# Designing a minibinder against a Pleosporales cupredoxin

A leucine on a surface loop is the landmark of this site. With a second leucine beside it, it forms a hydrophobic patch among loops rich in proline, asparagine and phenylalanine. The target is a cupredoxin from Pleosporales, possibly one domain of a larger protein. Nothing here rests on binding measurements: every structure and outcome is a prediction.

Target sequence: MFSSTLVALAALPLAFAQYYPQANATSTYAPSASGTAAPAVQTVTVGLGGLIFTPDTIHAKAGEKIAFEFYPKNHSVVQADFDNPCNPSDNAIFSGFFPTTAPGPNEKTFEITVKDDKPIWLYCAALLPSPHCAQGMVAVINPP

Starting minibinder, 81 residues: QKKKKKSSKLVAKLLELAFERMVERFPEAADQFYNIIDSSKSDDELINRFAHMFPEPNEFKNAIRSGDREALEELIDELPQ

This is the structural model for those sequences.
């Protein structure tokens, strides 16, 4: 999707949710395989291969579960408000930190149940070796 | 750098210390810390938001609320990689 262009850079899932998930780009699904869209419980890897959530755009209906698997070295899942990135929202979803030895994944996971169809903006709060959220380690559930 | 929002004298002083130590240790996150301060409406809200950066959030909250400066400084200095 980002072979160039567009995109915009998106990354800024970061900062620009209108690019972050494309409604008709459900095609964007899960990363590796076009059919990797997870069924009953979707799995999101946190820190596999870099400062990244994979996938970083998740679609889920109320009642569905999302399980976060943690990879080296130390990551977290924290909810933010769209207007205030890298800052926890009121009563934010917060996994705590999952220090993980290579190769991972950590034996412990963090699971949430999606309550409705509203967007949930997520980031990693780890600060070392440099701030993960500032490096673009963010995700969104149910982008608008 | 902006001054922190204050509601009680002792807690506010420890929050200011925590902010200064966090900026010193993590200068690349200074803007993030300022945004947490600017968007918080009370010291309790600020304490709760800063705690999300700590492996043991309740230890951080307890250090601030009990006035335990030494514990607070140790928690900040020992933040894991």
């Amino acid at each position: 999707m980002f072979s160039s262009t567009l995109v915009a850079l998106a990354a800024l899932p970061l900062a620009f949710a209108q690019y972050y998930p494309q409604a008709n780009a459900t095609s964007t699904y899960a990363p590796s395989a076009s059919g990797t869209a997870a069924p009953a419980v979707q799995t999101v890897t946190v820190g596999l291969g870099g400062l990244i959530f994979t996938p970083d755009t998740i679609h889920a209906k109320a009642g569905e579960k999302i399980a976060f698997e943690f990879y080296p070295k130390n990551h977290s899942v924290v909810q933010a408000d769209f207007d205030n990135p890298c800052n926890p929202s009121d009563n934010a979803i917060f996994s705590g930190f999952f220090p993980t030895t290579a190769p991972g994944p950590n034996e412990k996971t963090f699971e949430i149940t999606v309550k409705d169809d509203k967007p949930i903006w997520l980031y990693c709060a780890a600060l070392l070796p440099s701030p993960h959220c500032a490096q673009g380690m963010v995700a969104v559930i149910n982008p608008p | 750098q902006k001054k922190k929002k204050k509601s009680s004298k002792l807690v506010a002083k420890l929050l200011e210390l925590a902010f200064e130590r966090m900026v010193e240790r993590f200068p690349e996150a200074a803007d993030q810390f300022y945004n947490i301060i600017d968007s918080s409406k009370s010291d309790d809200e600020l304490i709760n938001r800063f705690a999300h950066m700590f492996p043991e959030p309740n230890e951080f909250k307890n250090a601030i609320r009990s006035g335990d400066r030494e514990a607070l400084e140790e928690l900040i200095d020992e933040l894991p990689q």

The landmark is target Leu127, and its neighbour is Leu128. Each candidate is built on the baseline, the best design so far, and replaces it only if predicted to be better. Changes are always to the binder, and target residues are labelled as such.

## The leucine pair and its polar flanks

The first candidate combines Phe33Trp and Gln81Glu. Phe33, in helix 2, rests against target Leu127, while the C-terminal Gln81 grazes target Asn74 and Leu128. Honestly, the prediction looks like a large step backward, and the baseline stays. No reliable binding arrangement emerges. Tryptophan may be too bulky, or the added charge may be unwelcome.

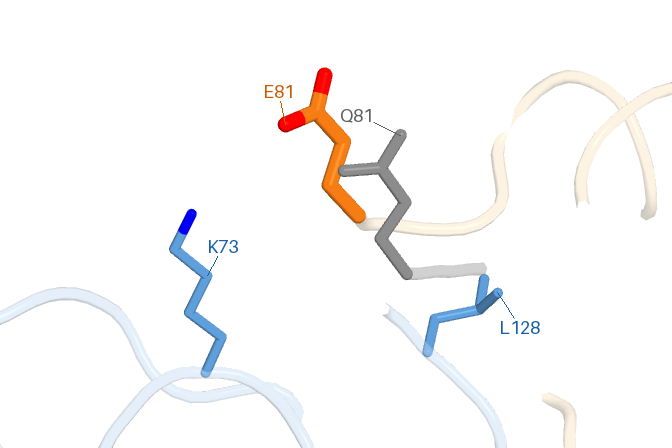
Gln81Glu near target Lys73 and Leu128, with the old side chain gray, the new one orange and target residues blue. Here and below, any dashes link polar atoms that lie close in one sampled model; the text follows the consensus of the predictions, so the two can differ.

Pro55Gln replaces a loop proline that only brushes target Phe97. In the computational screen, it is predicted to strengthen binding, and it enters the baseline. Gln55 hydrogen-bonds to target Asn74, which proline's side chain cannot do. Binder Met53 also reaches target Leu127, and Pro80 meets target Phe97, so the loop may seat its neighbours better too.

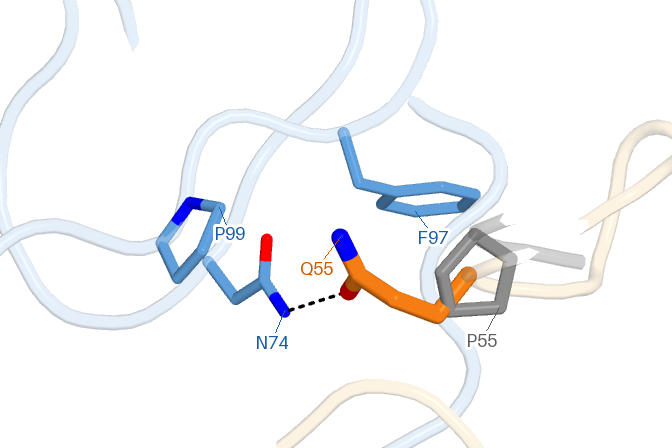
Pro55Gln with target Asn74, Phe97 and Pro99.

Next, Ser39Asn accompanies the reversal Gln55Pro. Ser39 hydrogen-bonds to target Asn84 and Asn87, and Gln55 to target Asn74. So changed, the binder is expected to bind much less readily, and both changes are dropped. Asn39 keeps only the bond to target Asn84, and the contacts gained with Gln55 disappear. The reversal probably explains part of the loss, with Asn39 perhaps adding to it.

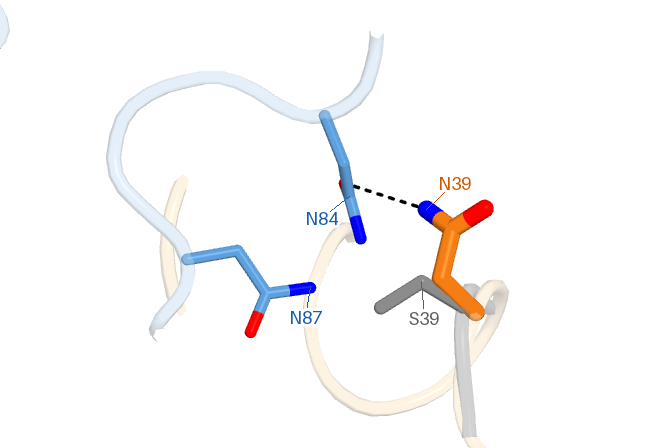
Ser39Asn with target Asn84 and Asn87, the old binder laid onto the new pose.

Ala29Leu, Ile36Val, Ser39Thr and Gln81Tyr come together. Ala29 touches target Pro131, Ile36 lies against target Asn87, Ser39 bonds to both nearby asparagines, and Gln81 skims target Lys73, Asn74 and Leu128. What this set produces is weaker predicted binding, so it is discarded. Leu29 and Tyr81 both reach the leucine pair, but the binder shifts. Positions 36 and 39 lose contact, and Gln32 loses its bond to the backbone of target Cys86. Extra hydrophobic contact apparently fails to pay for disturbing helix 2.

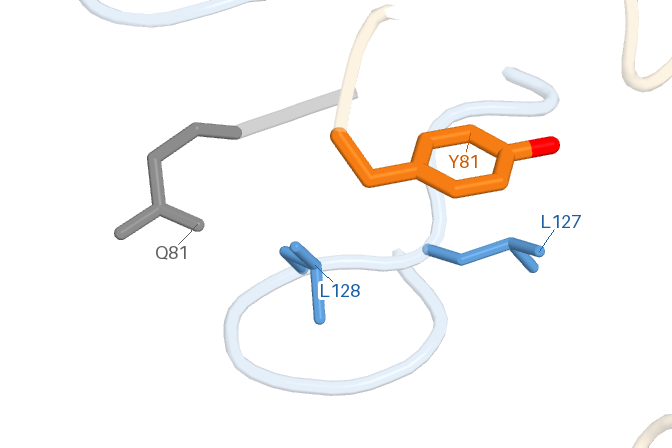
Gln81Tyr with target Leu127 and Leu128.

Met53Leu alters a helix 3 contact with target Leu127, while Glu78Asn alters a loop residue with no lasting partner. The computed ranking places this candidate above the baseline, and both changes are kept. Leu53 touches the same leucine, and Asn78 remains unengaged. The contacts do not explain the gain, though leucine's less flexible side chain may cost less to hold in place.

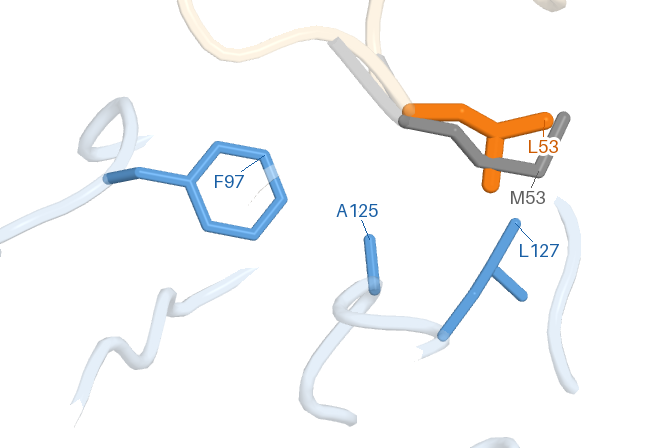
Met53Leu with target Phe97, Ala125 and Leu127.

## The target's Asn87 loop and the binder's central helices

Arg49Met is paired with Gln81His. Arg49, in helix 3, leans on target Pro88 and forms a salt bridge with target Asp90, while Gln81 makes only glancing contacts. Frankly, this mutant looks like a step backward in the model and is set aside. Met49 lies against target Asn87 and Pro88, and His81 meets target Leu128. Losing a charged, hydrogen-bonding group beside a polar loop is a plausible cause.

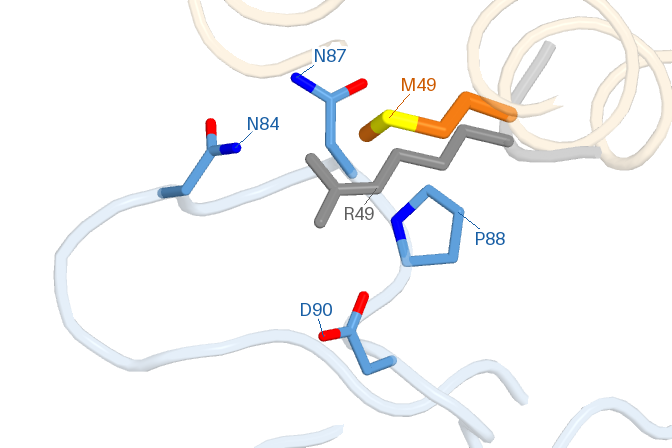
Arg49Met with target Asn84, Asn87, Pro88 and Asp90.

Another candidate carries Asn35His, Glu45Ser, Leu53Gly and Gln55Asn. Asn35 brushes target Asn84 and Asn87, Glu45 sits near the like-charged target Asp90, Leu53 contacts target Leu127, and Gln55 bonds to target Asn74. The screen predicts much weaker binding, and none is kept. The model cannot place the binder with confidence. Glycine removes a hydrophobic side chain and tends to loosen helices, and asparagine has less reach than glutamine, but neither effect is isolated.

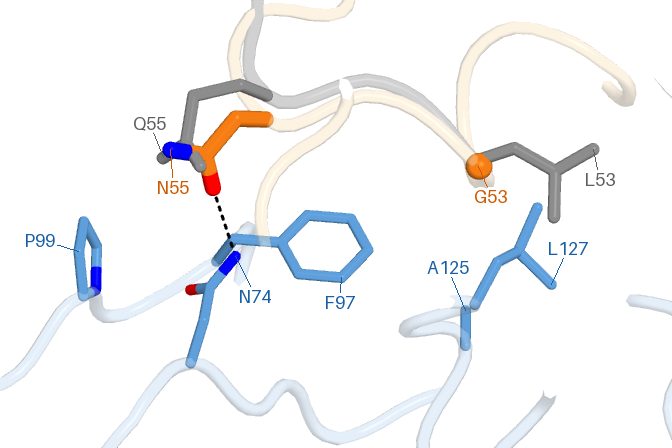
Gln55Asn and Leu53Gly with target Asn74, Phe97, Pro99, Ala125 and Leu127.

Now take Lys6Leu, Phe26Tyr, Ser40Ala and Arg49Lys. Lys6 and Ser40 have no stable target partner, Phe26 touches both target leucines, and Arg49 engages target Pro88 and Asp90. With these changes, the binder is predicted to bind more readily and becomes the baseline.

Lys49 gives up the salt bridge but hydrogen-bonds to target Asn87 and the backbone of Pro88. Tyr26 keeps only target Leu128, Ala29 moves from target Pro131 to Leu127, and Ser39 releases target Asn84. Gln55 adds a bond to the backbone of target Phe97 and contact with Pro99. The new hydrogen bonds may drive the gain, although no single change can claim it.

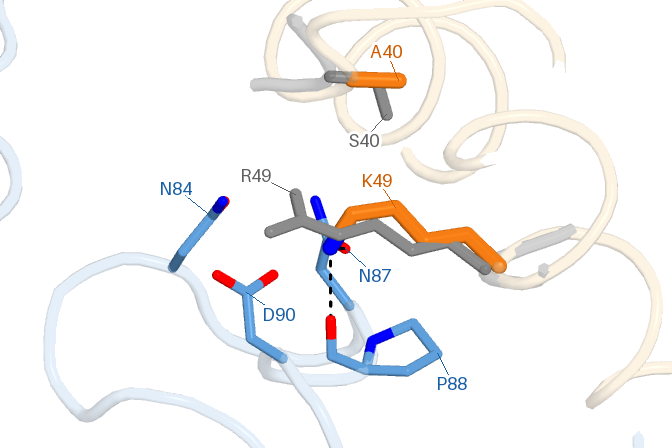
Arg49Lys and Ser40Ala with target Asn84, Asn87, Pro88 and Asp90.

Ile36Leu swaps isomers at the helix 2 residue lying against target Asn87. What it produces is essentially unaltered predicted binding, so Ile36 stays. Leucine makes the same contact, suggesting that either shape fits.

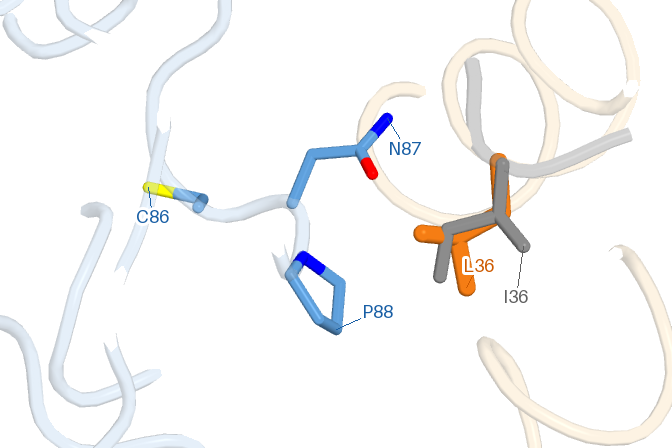
Ile36Leu with target Cys86, Asn87 and Pro88.

## The Pro131 edge and the periphery

Glu28Lys reverses the charge of a loop residue touching target Pro131. The calculation puts it level with the baseline, which stands. Lys28 keeps that contact and adds a hydrogen bond to target Ser130. At an edge, such a bond may merely replace one with water.

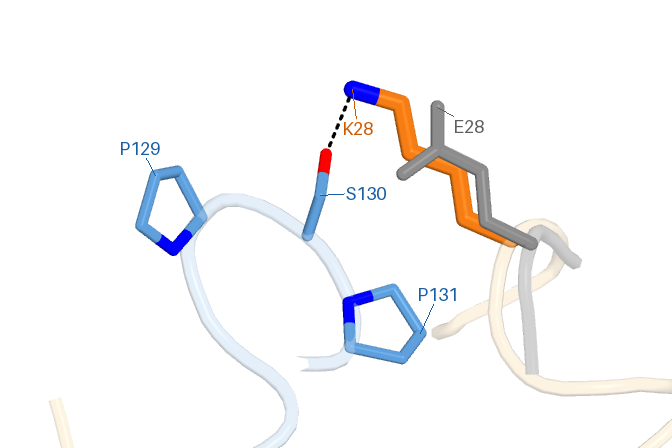
Glu28Lys with target Pro129, Ser130 and Pro131.

Ile47Ala and Glu70Ala trim residues in helices 3 and 5 that do not engage the target. Honestly, the prediction looks like a wash, and neither is adopted. The alanines make no lasting contact either, consistent with positions that matter little here.

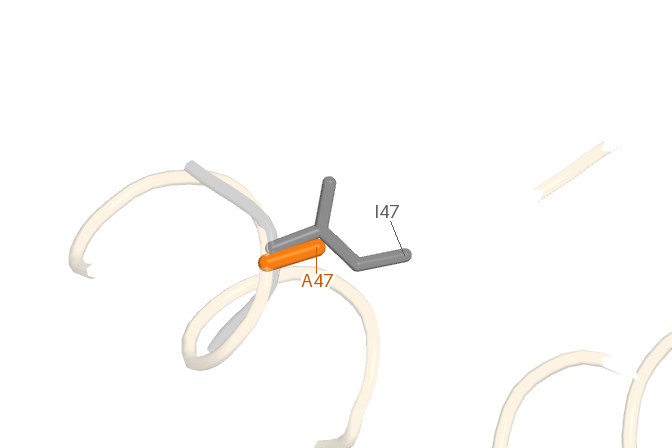
Ile47Ala, with no target residue close enough to be drawn.

Glu28Leu, Glu45Asp, Leu79Val and Pro80Lys arrive as a set. Glu28 touches target Pro131, Glu45 is near target Asp90, Leu79 grazes the leucine pair, and Pro80 rests on target Phe97. In the screen, the set is predicted to weaken binding and is rejected. Leu28 keeps its contact, Asp45 still faces a like charge, and Lys80 trades the ring contact for a backbone hydrogen bond to target Asn74. Lys49 forms a salt bridge with target Asp90 but loses both its hydrogen bonds, hinting that those bonds are worth more.

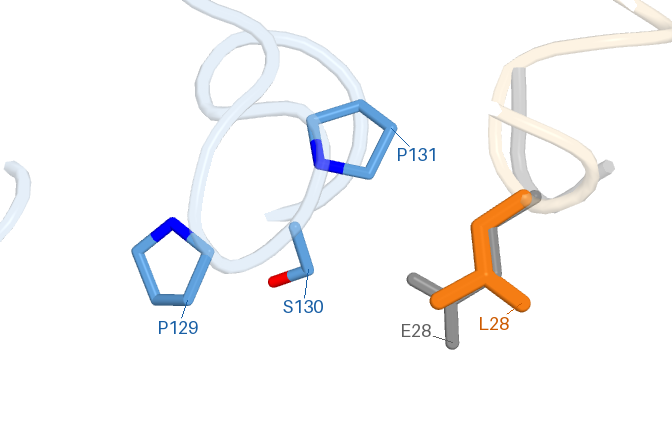
Glu28Leu with target Pro129, Ser130 and Pro131.

## Side chains around the hydrophobic patch

The next candidate has Leu6Lys, Ser8Lys, His52Phe and Leu53Tyr. Positions 6 and 8 lack target partners, His52 nestles against target Val78, Pro88 and Phe94, and Leu53 meets target Leu127. This binder is expected to bind less readily, so the baseline holds. Phe52 adds target Ala92, while Tyr53 spreads to target Pro88 and Ala125 and bonds to target Tyr123 and the Cys86 backbone. Gln55, however, loses its bond to target Phe97. The larger rings may crowd the interface despite their extra contacts.

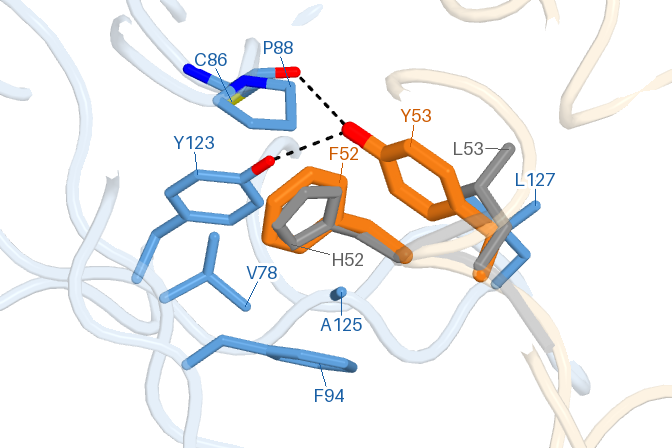
His52Phe and Leu53Tyr with target Val78, Cys86, Pro88, Phe94, Tyr123, Ala125 and Leu127.

Phe33His and Ser39Pro alter helix 2 residues that touch target Leu127 and bond to target Asn87, respectively. What they produce is far weaker predicted binding, and both are dropped. No dependable placement is found. Histidine is rather polar for a leucine partner, while proline removes the hydroxyl and can distort a helix.

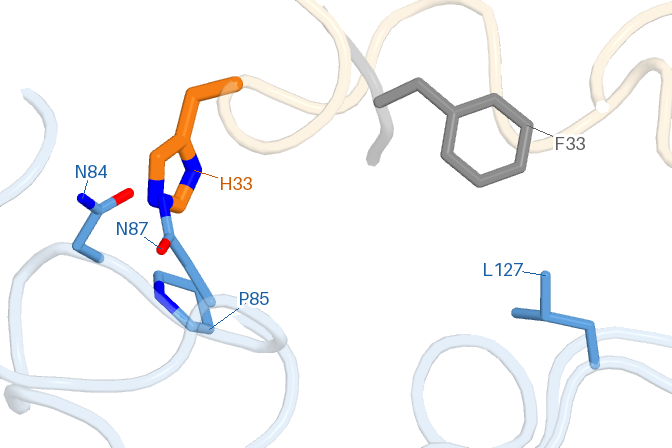
Phe33His with target Asn84, Pro85, Asn87 and Leu127, the variant laid onto the earlier design's pose.

Gln32Ile replaces a residue that touches target Cys86 and hydrogen-bonds to its backbone. The computed ranking sets it level with the baseline, so Gln32 remains. Ile32 loses the bond but contacts both target Cys86 and Pro131, apparently an even trade.

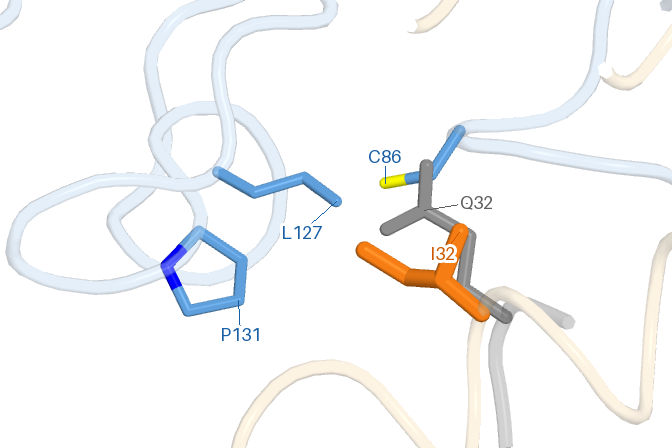
Gln32Ile with target Cys86, Leu127 and Pro131.

Phe33Met changes only the ring resting on target Leu127. Frankly, it looks like a predicted step backward and is not kept. Met33 scarcely reaches the leucine. Although Tyr26 moves onto it, Gln55 loses target Asn74 and Pro80 loses target Phe97. Phenylalanine's rigid ring thus seems to help position the whole binder.

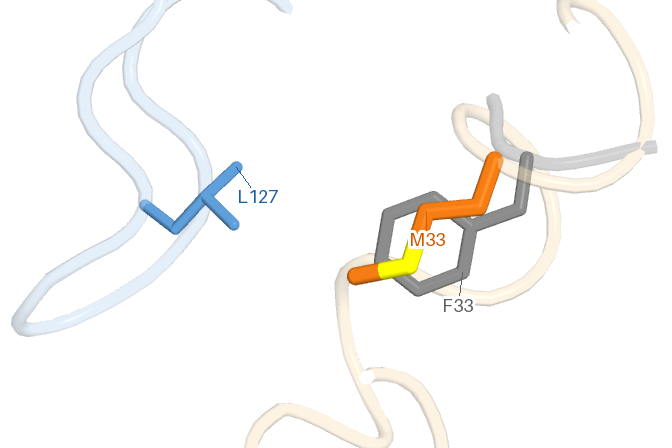
Phe33Met with target Leu127.

Asp31Gly and Asn62Asp change residues in helices 2 and 4 that hold no target contact. The screen predicts about the same binding, and the baseline continues. Neither replacement engages the target, which probably explains the indifference.

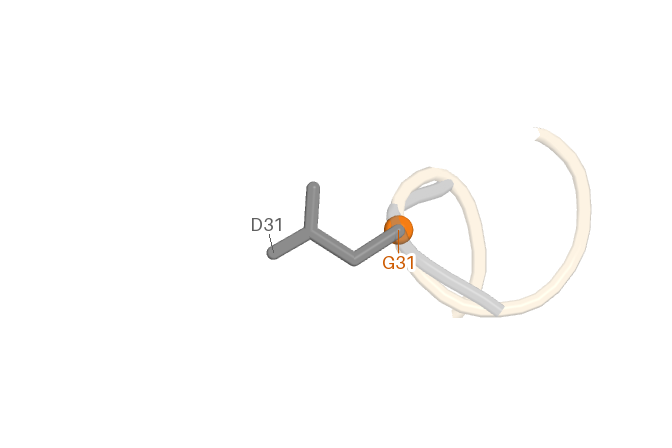
Asp31Gly, with no target residue near enough to be drawn.

Gln81Phe alters the terminal residue, which by now lies against target Leu128. With it, the binder is expected to bind much as before, so Gln81 stays. Phe81 also reaches target Pro129, but a chain end may be too mobile to profit.

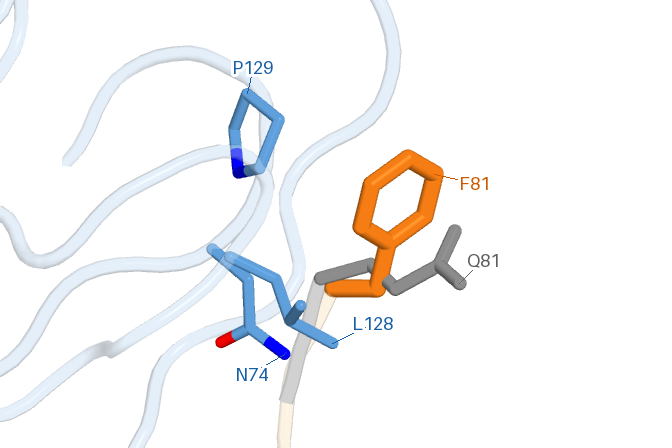
Gln81Phe with target Asn74, Leu128 and Pro129.

Tyr26His, Ala29Leu, Leu53Phe and Gln55Tyr are made together. Tyr26 touches target Leu128, Ala29 and Leu53 touch target Leu127, and Gln55 engages target Asn74, Phe97 and Pro99. What results is much weaker predicted binding, and the candidate is discarded. The model finds no trustworthy complex. Added bulk around the leucine and loss of the glutamine's bonds are both plausible causes.

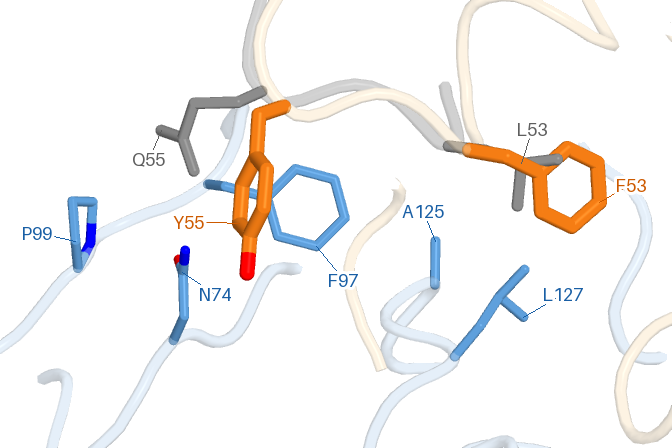
Gln55Tyr and Leu53Phe with target Asn74, Phe97, Pro99, Ala125 and Leu127, the variant laid onto the earlier design's pose.

## The whole interface

The best design carries Lys6Leu, Phe26Tyr, Ser40Ala, Arg49Lys, Met53Leu, Pro55Gln and Glu78Asn. It is predicted to bind far better than the start, with a confidently modelled interface.

Final sequence: QKKKKLSSKLVAKLLELAFERMVERYPEAADQFYNIIDSAKSDDELINKFAHLFQEPNEFKNAIRSGDREALEELIDNLPQ

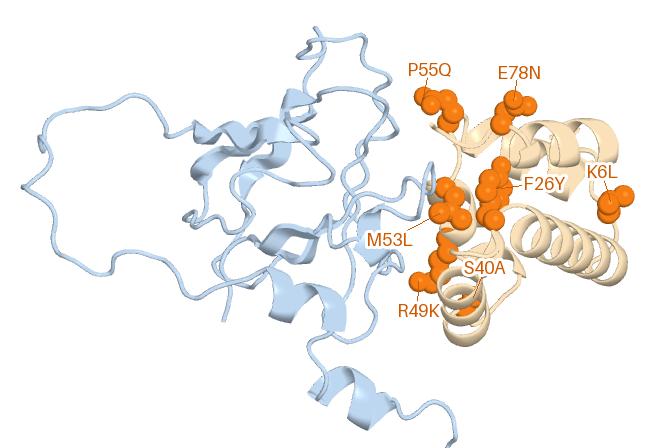
The final complex, with the target pale blue, the binder pale orange and side chains that differ from the start as orange spheres.

The predictions favor a close hydrophobic fit around target Leu127, made by binder Phe33, Leu53 and a small Ala29, with Tyr26 on target Leu128. Binder His52 and Pro57 cover target Phe94, and Pro80 covers target Phe97. On the flanks, they favor hydrogen bonds: Gln55 to target Asn74 and the Phe97 backbone, Ser39 to target Asn87, and Lys49 to target Asn87 and the Pro88 backbone. The evidence from single changes is clearest for Gln55 and Phe33.

Binder positions 28, 32, 36 and 81 tolerate the substitutions tested alone, and a salt bridge to target Asp90 appears dispensable. The predictions discourage replacing Phe33 or Gln55 and, less certainly, altering Ser39, enlarging position 29, or putting glycine or an aromatic ring at 53. Extra contacts seem to be of little use when they displace the ones that seat the binder.